The target was an anti-sigma regulatory factor from Eubacteriales.

Target sequence: MSGNFDEITINLPKKAEYLSFVRLTVSGLVSKIGFDIDTVEDIKVVVSEICSRIVSSDCDPNQYYDIKFKLYKDGFQAVFKVPHCLAQCLFEGDSGEFAKAIISSLTDEFSITCSDNCIITIGKNLGDSVNG

Starting minibinder sequence: SPPLKSAEEIKKKKIDFYDSLHRQNGGRKLTKKARDALVAILRAFLEANGRTEAEIKAALRELIARMNQ

Computed backbone of the complex, before any changes:
């Protein structure tokens, strides 16, 4: 990702009923970036999977979570700042390893970095061969 | 070291995982890229757990059949 970006943050209750809103929001936000339809669908699956895991976890007393979207001319990022305790359990077990593997397969950037809190970042670039 | 998991256990967990993604996608087919990734991931997990090629092929057929419904 390079250059200027717009940043949009949403705060959501930890409830499965809002996962469809997240997917619609992602679709609306990335519509101008020039991804093909299948790439947009893959981004929606990735973001929804992370949100689903946050919503389903009992490791964190917080009732709300944030998603920060960074919209670049040539790419997209979604950033999740989560407490350390949630990050430790978010991708546990075989189900978590499967989730990390599919997220990594469908994105260009996937990282989890921790200090006081943990930052989960996924990112998708426009392809090099895409007409600019 | 972690114990090796049976082919049935791995398969069940992957099919449950697929069912969850499919439900989140509103019952629509996942993209070809996502479906291919799921197949490749299941194979890799079966190989890492020492499953035979016969076990692997059987599990992959079941996942693929589920994704084509």

None of the binders was made or assayed; all structures and binding effects were predicted.

## Mutant 1: Phe45Ile

Phe45Ile was predicted to compromise binding. Phe45, in binder helix 2, lay against target Glu97 and Phe98, whereas isoleucine only grazed Phe98. Binder Leu38 and Ile41 gained contact with that ring, but apparently could not replace the reach and broad aromatic face of phenylalanine.

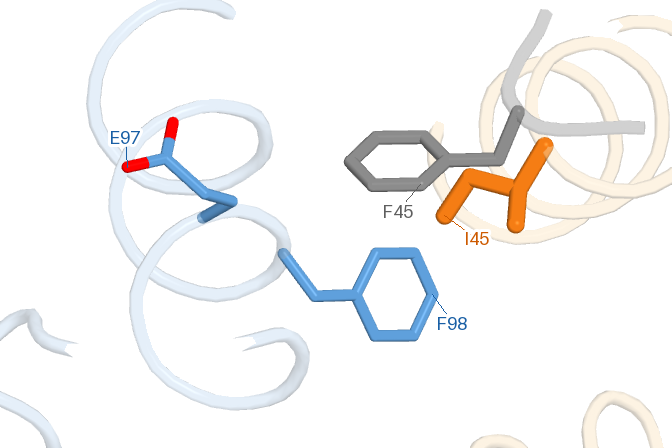
Phe45Ile near target Glu97 and Phe98, with the old side chain gray, the new one orange and target residues blue. Throughout, dashed lines are the polar contacts of just the one model drawn; the text follows the consensus of the predictions, so the two can differ.

## Mutant 2: Phe17Ser

The modelled complex bearing Phe17Ser was far looser than that of the parent, still the starting design. Phe17, in binder helix 1, nestled among target Glu49, Phe98, Ala99 and Ile102. With serine, the binder could not be placed reliably, suggesting that this largely nonpolar patch needed a bulky hydrophobic partner.

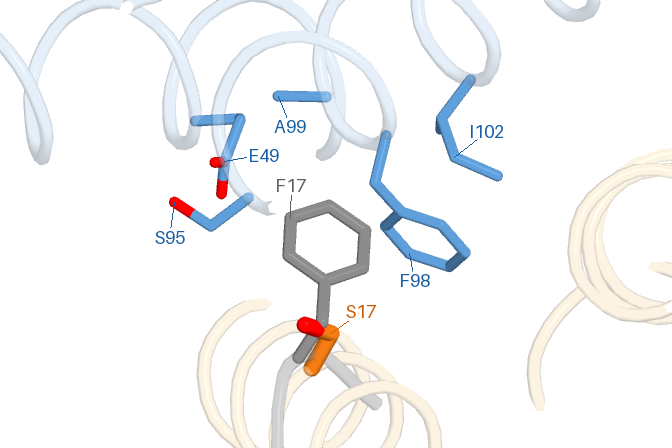
Phe17Ser with target Glu49, Phe98, Ala99 and Ile102.

## Mutant 3: Ala34Phe

With Ala34Phe, the binder was expected to grip the target much more loosely than the parent. Ala34, in binder helix 2, touched target Leu106, and phenylalanine also reached Val45 and Ile102. However, binder Gln24 lost its hydrogen bond to target Glu49, and binder Lys13 no longer rested on target Asp94. The ring may have been too large for the space, disturbing contacts elsewhere.

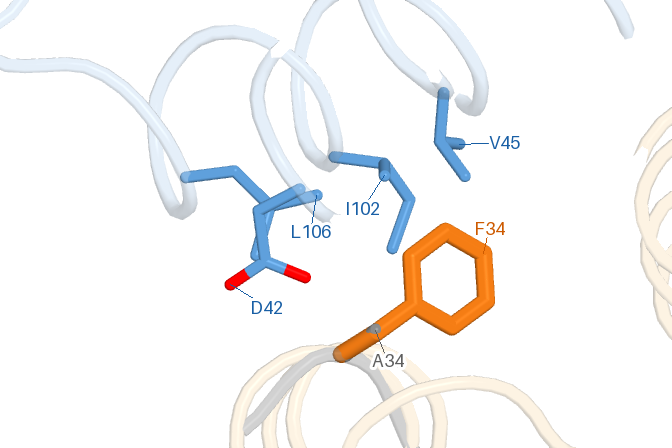
Ala34Phe with target Val45, Ile102 and Leu106.

## Mutant 4: Lys13Ala

Modelling suggested that Lys13Ala enhanced recognition of the target. Lys13, in binder helix 1, had formed a salt bridge with target Asp94. Alanine instead touched target Phe98, as did binder Ile41, and binder Glu9 no longer sat near the like-charged Asp94. Better nonpolar packing and reduced repulsion plausibly outweighed the lost ion pair. This mutant became the parent.

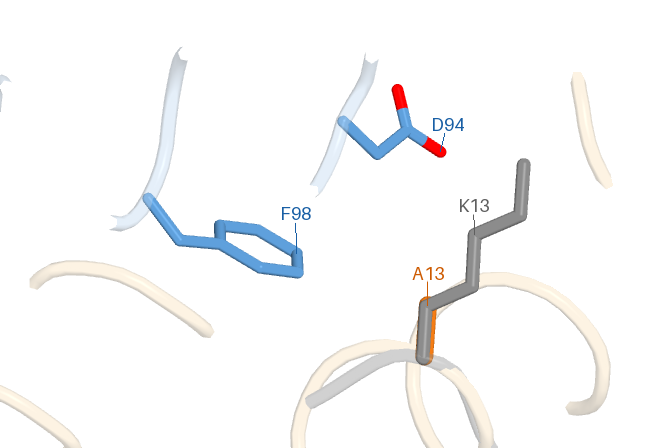
Lys13Ala with target Asp94 and Phe98.

## Mutant 5: Lys33Trp

Lys33Trp was predicted to impair binding severely. Lys33, in binder helix 2, leaned on target Leu106, although its charge lay near target Lys124. Tryptophan removed that charge, yet no dependable binding arrangement emerged. The rigid indole may not have fitted where the slender, flexible lysine did.

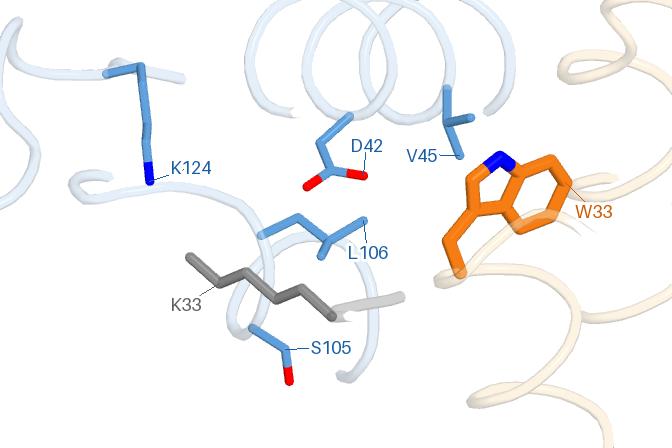
Lys33Trp, overlaid on the parent's pose, with target Ser105, Leu106 and Lys124.

## Mutant 6: Phe17Ser/Lys33Leu

The computed complex with Phe17Ser/Lys33Leu was much weaker than the parent's. Binder Ser17 hydrogen-bonded to the backbone of target Ser95 but made none of the ring's former contacts, while binder Leu33 still touched target Leu106. Target Glu49 exchanged its hydrogen bonding with binder Gln24 for a bond to binder Ser20. Given mutant 2, the loss of Phe17 could have sufficed for the decline; the effect of leucine was not isolated.

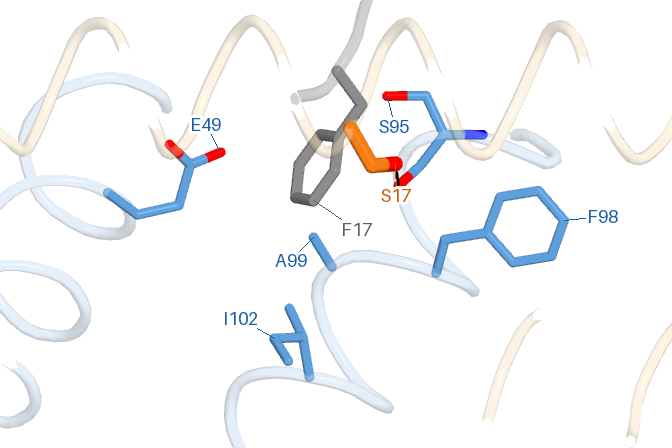
Phe17Ser in the double mutant, with target Ser95, Phe98 and Ile102.

## Mutant 7: Thr31Asn

Once Thr31Asn was introduced, the binder's predicted hold on the target was far weaker. Thr31, in the binder loop preceding helix 2, sat against target Asp38 and Asp42 and hydrogen-bonded to the latter. The mutant's position on the target was uncertain. Asparagine can also donate hydrogen bonds, so the compact shape of threonine and the placement of its hydroxyl probably mattered more than polarity alone.

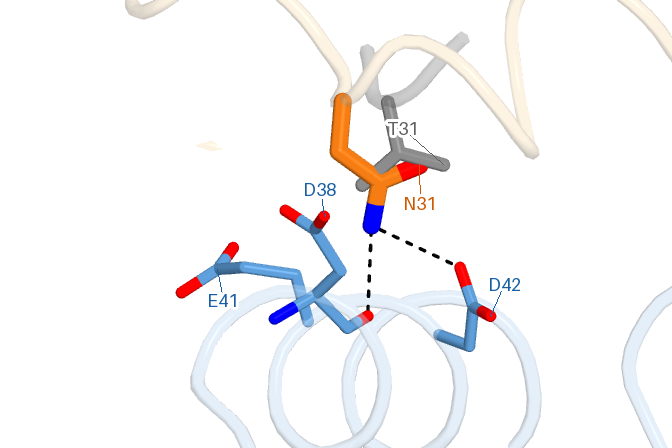
Thr31Asn with target Asp38, Glu41 and Asp42.

## Mutant 8: Lys33Thr/Ile41Met

The model indicated that Lys33Thr/Ile41Met, both in binder helix 2, greatly hindered recognition. Thr33 preserved the contact with target Leu106. Ile41 had spanned target Phe98, Ala101 and Ile102, but methionine met only Ala101. This thinner hydrophobic packing was a plausible cause, although neither mutation was examined alone.

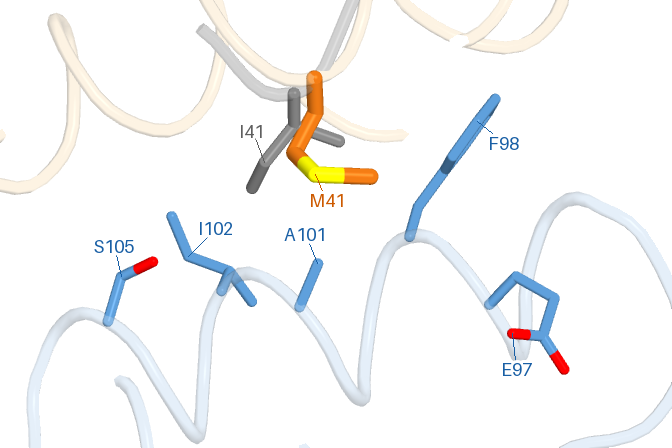
Ile41Met with target Phe98, Ala101 and Ile102.

## Mutant 9: Ala13Glu

Ala13Glu was expected to weaken binding. Binder position 13 lost its contact with target Phe98 and brought a negative charge close to target Asp94, against which binder Lys5 ceased to pack. Alanine had thus outperformed side chains of either charge, consistent with a preference for a small nonpolar residue.

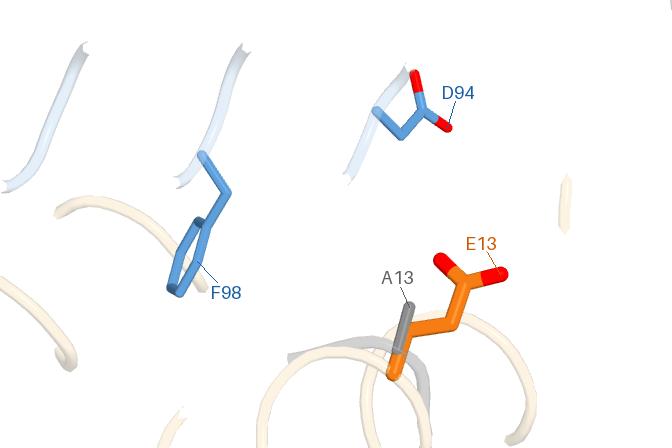
Ala13Glu with target Asp94 and Phe98.

## Mutant 10: Arg28Asn

The Arg28Asn complex was predicted to be looser than the parent's. Arg28, in the loop between binder helices 1 and 2, formed a salt bridge with target Glu41. The shorter, neutral asparagine found no lasting partner, and binder Ile41 lost touch with target Phe98. Unlike the salt bridge at position 13, this one appeared worth keeping.

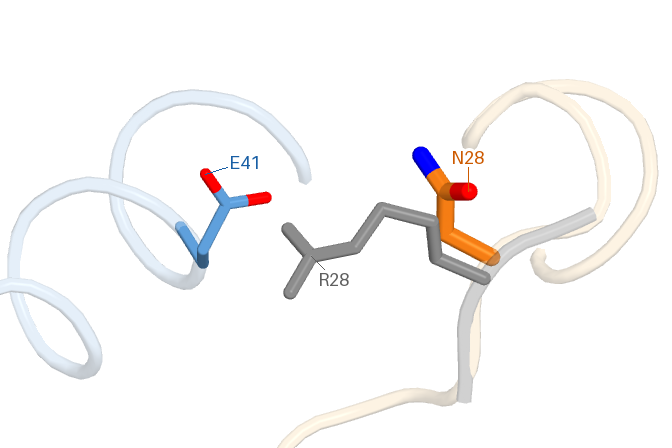
Arg28Asn with target Glu41.

## Mutant 11: Leu60Gln

With Leu60Gln, the binder was computed to grip the target more tightly than the parent. Neither residue at this site in binder helix 3 made persistent contact with the target. Elsewhere, binder Lys5 and Ile41 stopped packing against target Asp94 and Phe98, respectively, and binder Glu9 again approached Asp94. These shifts did not explain the gain. Lys13Ala/Leu60Gln became the parent.

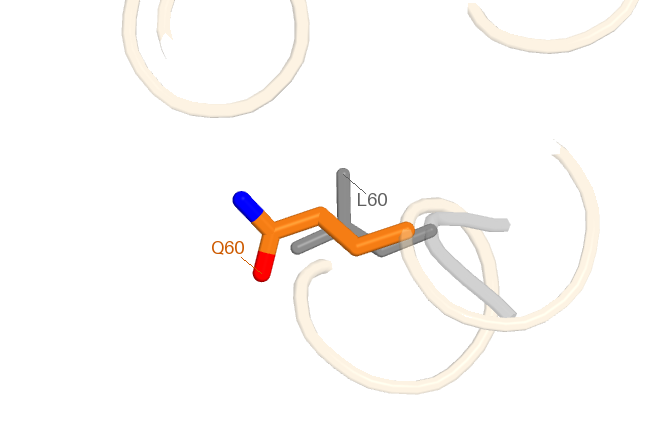
Leu60Gln, with no target residue near enough to be drawn.

## Mutant 12: Leu21Phe

Modelling suggested that Leu21Phe strongly impeded recognition. Leu21, in binder helix 1, rested on target Glu49, whereas phenylalanine lay against target Val45 and Ile102. Binder Phe17 also lost contact with Glu49, although binder Gln24 now packed there. The ring found hydrophobic partners but may have unsettled its neighbours in doing so.

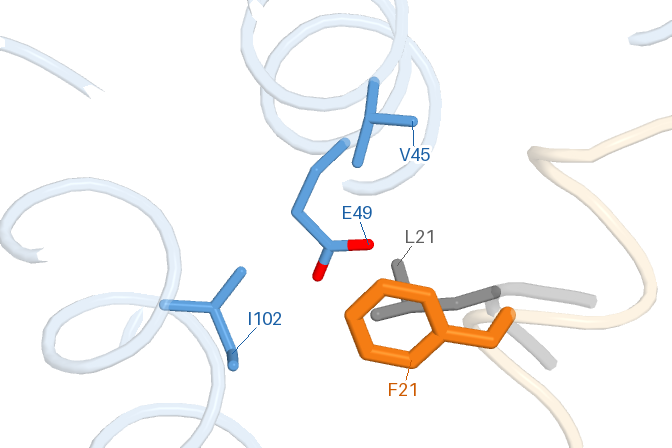
Leu21Phe with target Val45, Glu49 and Ile102.

## Mutant 13: Leu38Trp

Leu38Trp was predicted to compromise binding heavily. In binder helix 2, both leucine and tryptophan touched only target Ile102, so the added bulk gained no new partner. Binder Phe17 meanwhile lost its own contact with Ile102, suggesting that the indole crowded an important anchor.

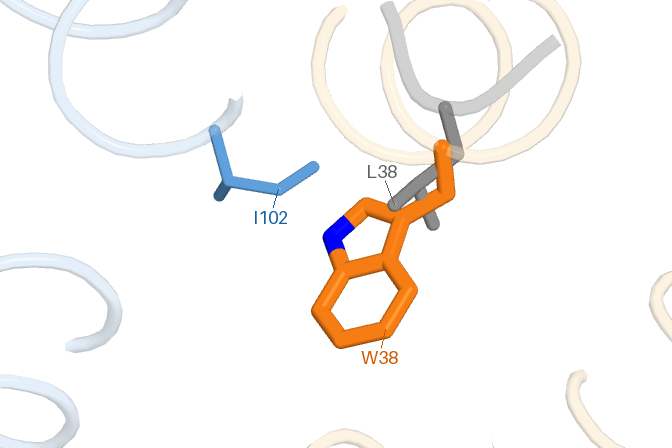
Leu38Trp with target Ile102.

## Mutant 14: Gln24Thr

The modelled complex bearing Gln24Thr was about as tight as the parent's. Gln24, in binder helix 1, hydrogen-bonded to target Ser48 and Glu49. Threonine traded these bonds for packing against target Leu19 and Ser52, and kept the backbone hydrogen bond to target Arg23. Binder Leu21 and Asn25 also reached target Val45, while binder Phe17 left Glu49. Gains and losses seemed to cancel, and the parent was retained.

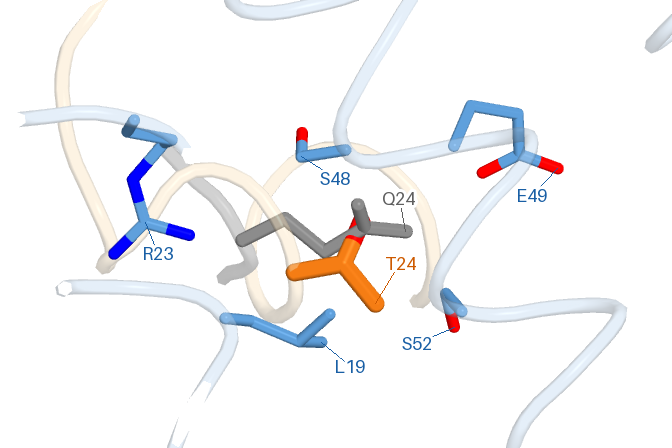
Gln24Thr with target Leu19, Arg23, Ser48, Glu49 and Ser52.

## Mutant 15: Lys14Phe/Gln24Tyr

Once Lys14Phe/Gln24Tyr was introduced, the binder was expected to hold the target more firmly. Both sites lay in binder helix 1. Phe14 contacted target Phe98 as lysine had, but offered it an aromatic partner. Tyr24 kept the backbone bond to target Arg23, lay against target Ala16, Leu19 and Ser52, and hydrogen-bonded to Ser56 in place of Ser48 and Glu49. Binder Leu21 gained contact with target Val45, and binder Phe17 lost contact with Glu49. Either ring could have helped by burying more surface, but their contributions were not separated. Both mutations were carried into the parent.

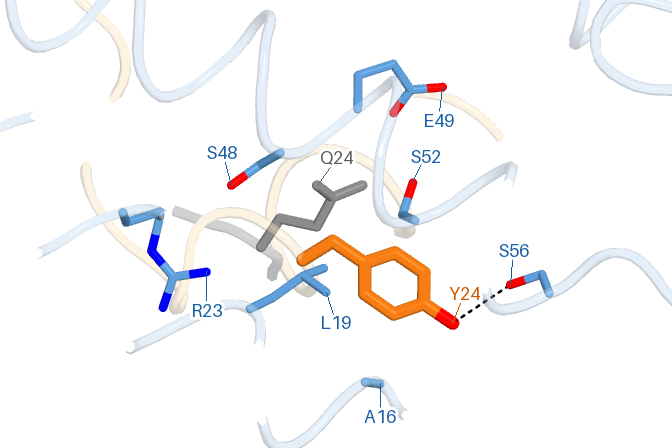
Gln24Tyr with target Ala16, Leu19, Arg23, Ser52 and Ser56.

## Mutant 16: Leu21Phe

In the new parent, the model indicated that Leu21Phe had little effect on recognition. Phenylalanine kept leucine's contacts with target Val45 and Glu49 and added Ile102, which binder Phe17 relinquished. In contrast to mutant 12, position 21 stayed on Glu49, perhaps explaining why the ring was tolerated alongside Lys14Phe/Gln24Tyr. Leucine was retained.

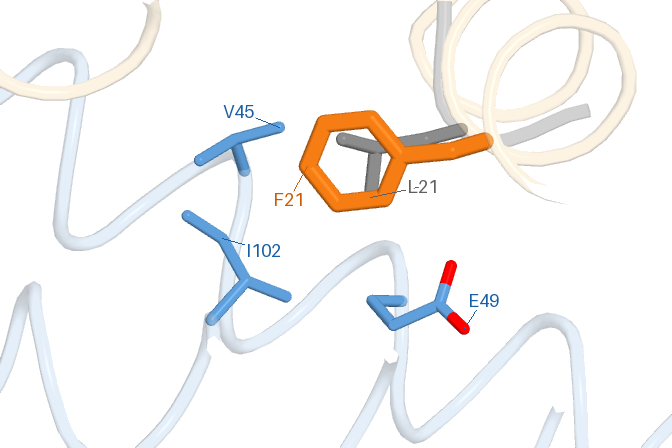
Leu21Phe in mutant 16, with target Val45, Glu49 and Ile102.

## Final design and target preferences

The best design was Lys13Ala/Lys14Phe/Gln24Tyr/Leu60Gln, which had a confidently modelled interface and was predicted to bind far better than the starting design.

Final sequence: SPPLKSAEEIKKAFIDFYDSLHRYNGGRKLTKKARDALVAILRAFLEANGRTEAEIKAAQRELIARMNQ

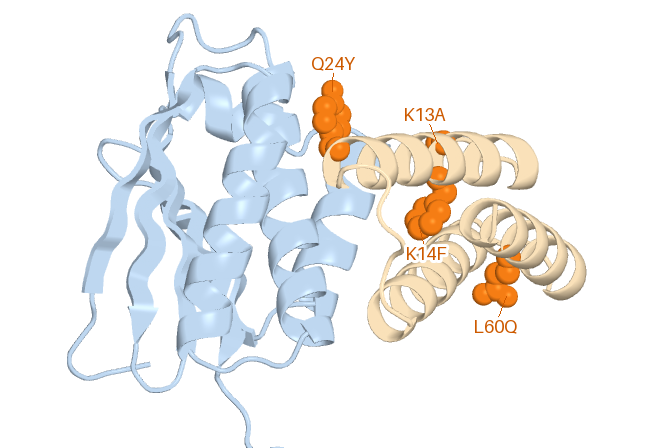
The final complex, with the target pale blue, the binder pale orange and side chains that differ from the start as orange spheres.

The predictions favored a closely fitted hydrophobic face against the target helix bearing Phe98, Ile102 and Leu106. On the binder, this comprised aromatic Phe17 and Phe45, aliphatic Leu38 and Ile41, and small Ala13 and Ala34. Flexible Lys33 was not bettered, despite its like-charged neighbour. The target's acidic patch of Asp38, Glu41 and Asp42 was best matched by a positive charge at binder position 28 and threonine at 31. Aromatic residues at binder positions 14 and 24 were favored as a pair, and Gln60 was favored for reasons not evident at the interface.

The predictions argued against shrinking binder Phe17 or Phe45, placing a charge at position 13, or replacing Arg28 or Thr31 with asparagine. They also disfavored large rings at binder positions 33, 34 and 38. At position 21, where phenylalanine was at best neutral, leucine was the safer choice.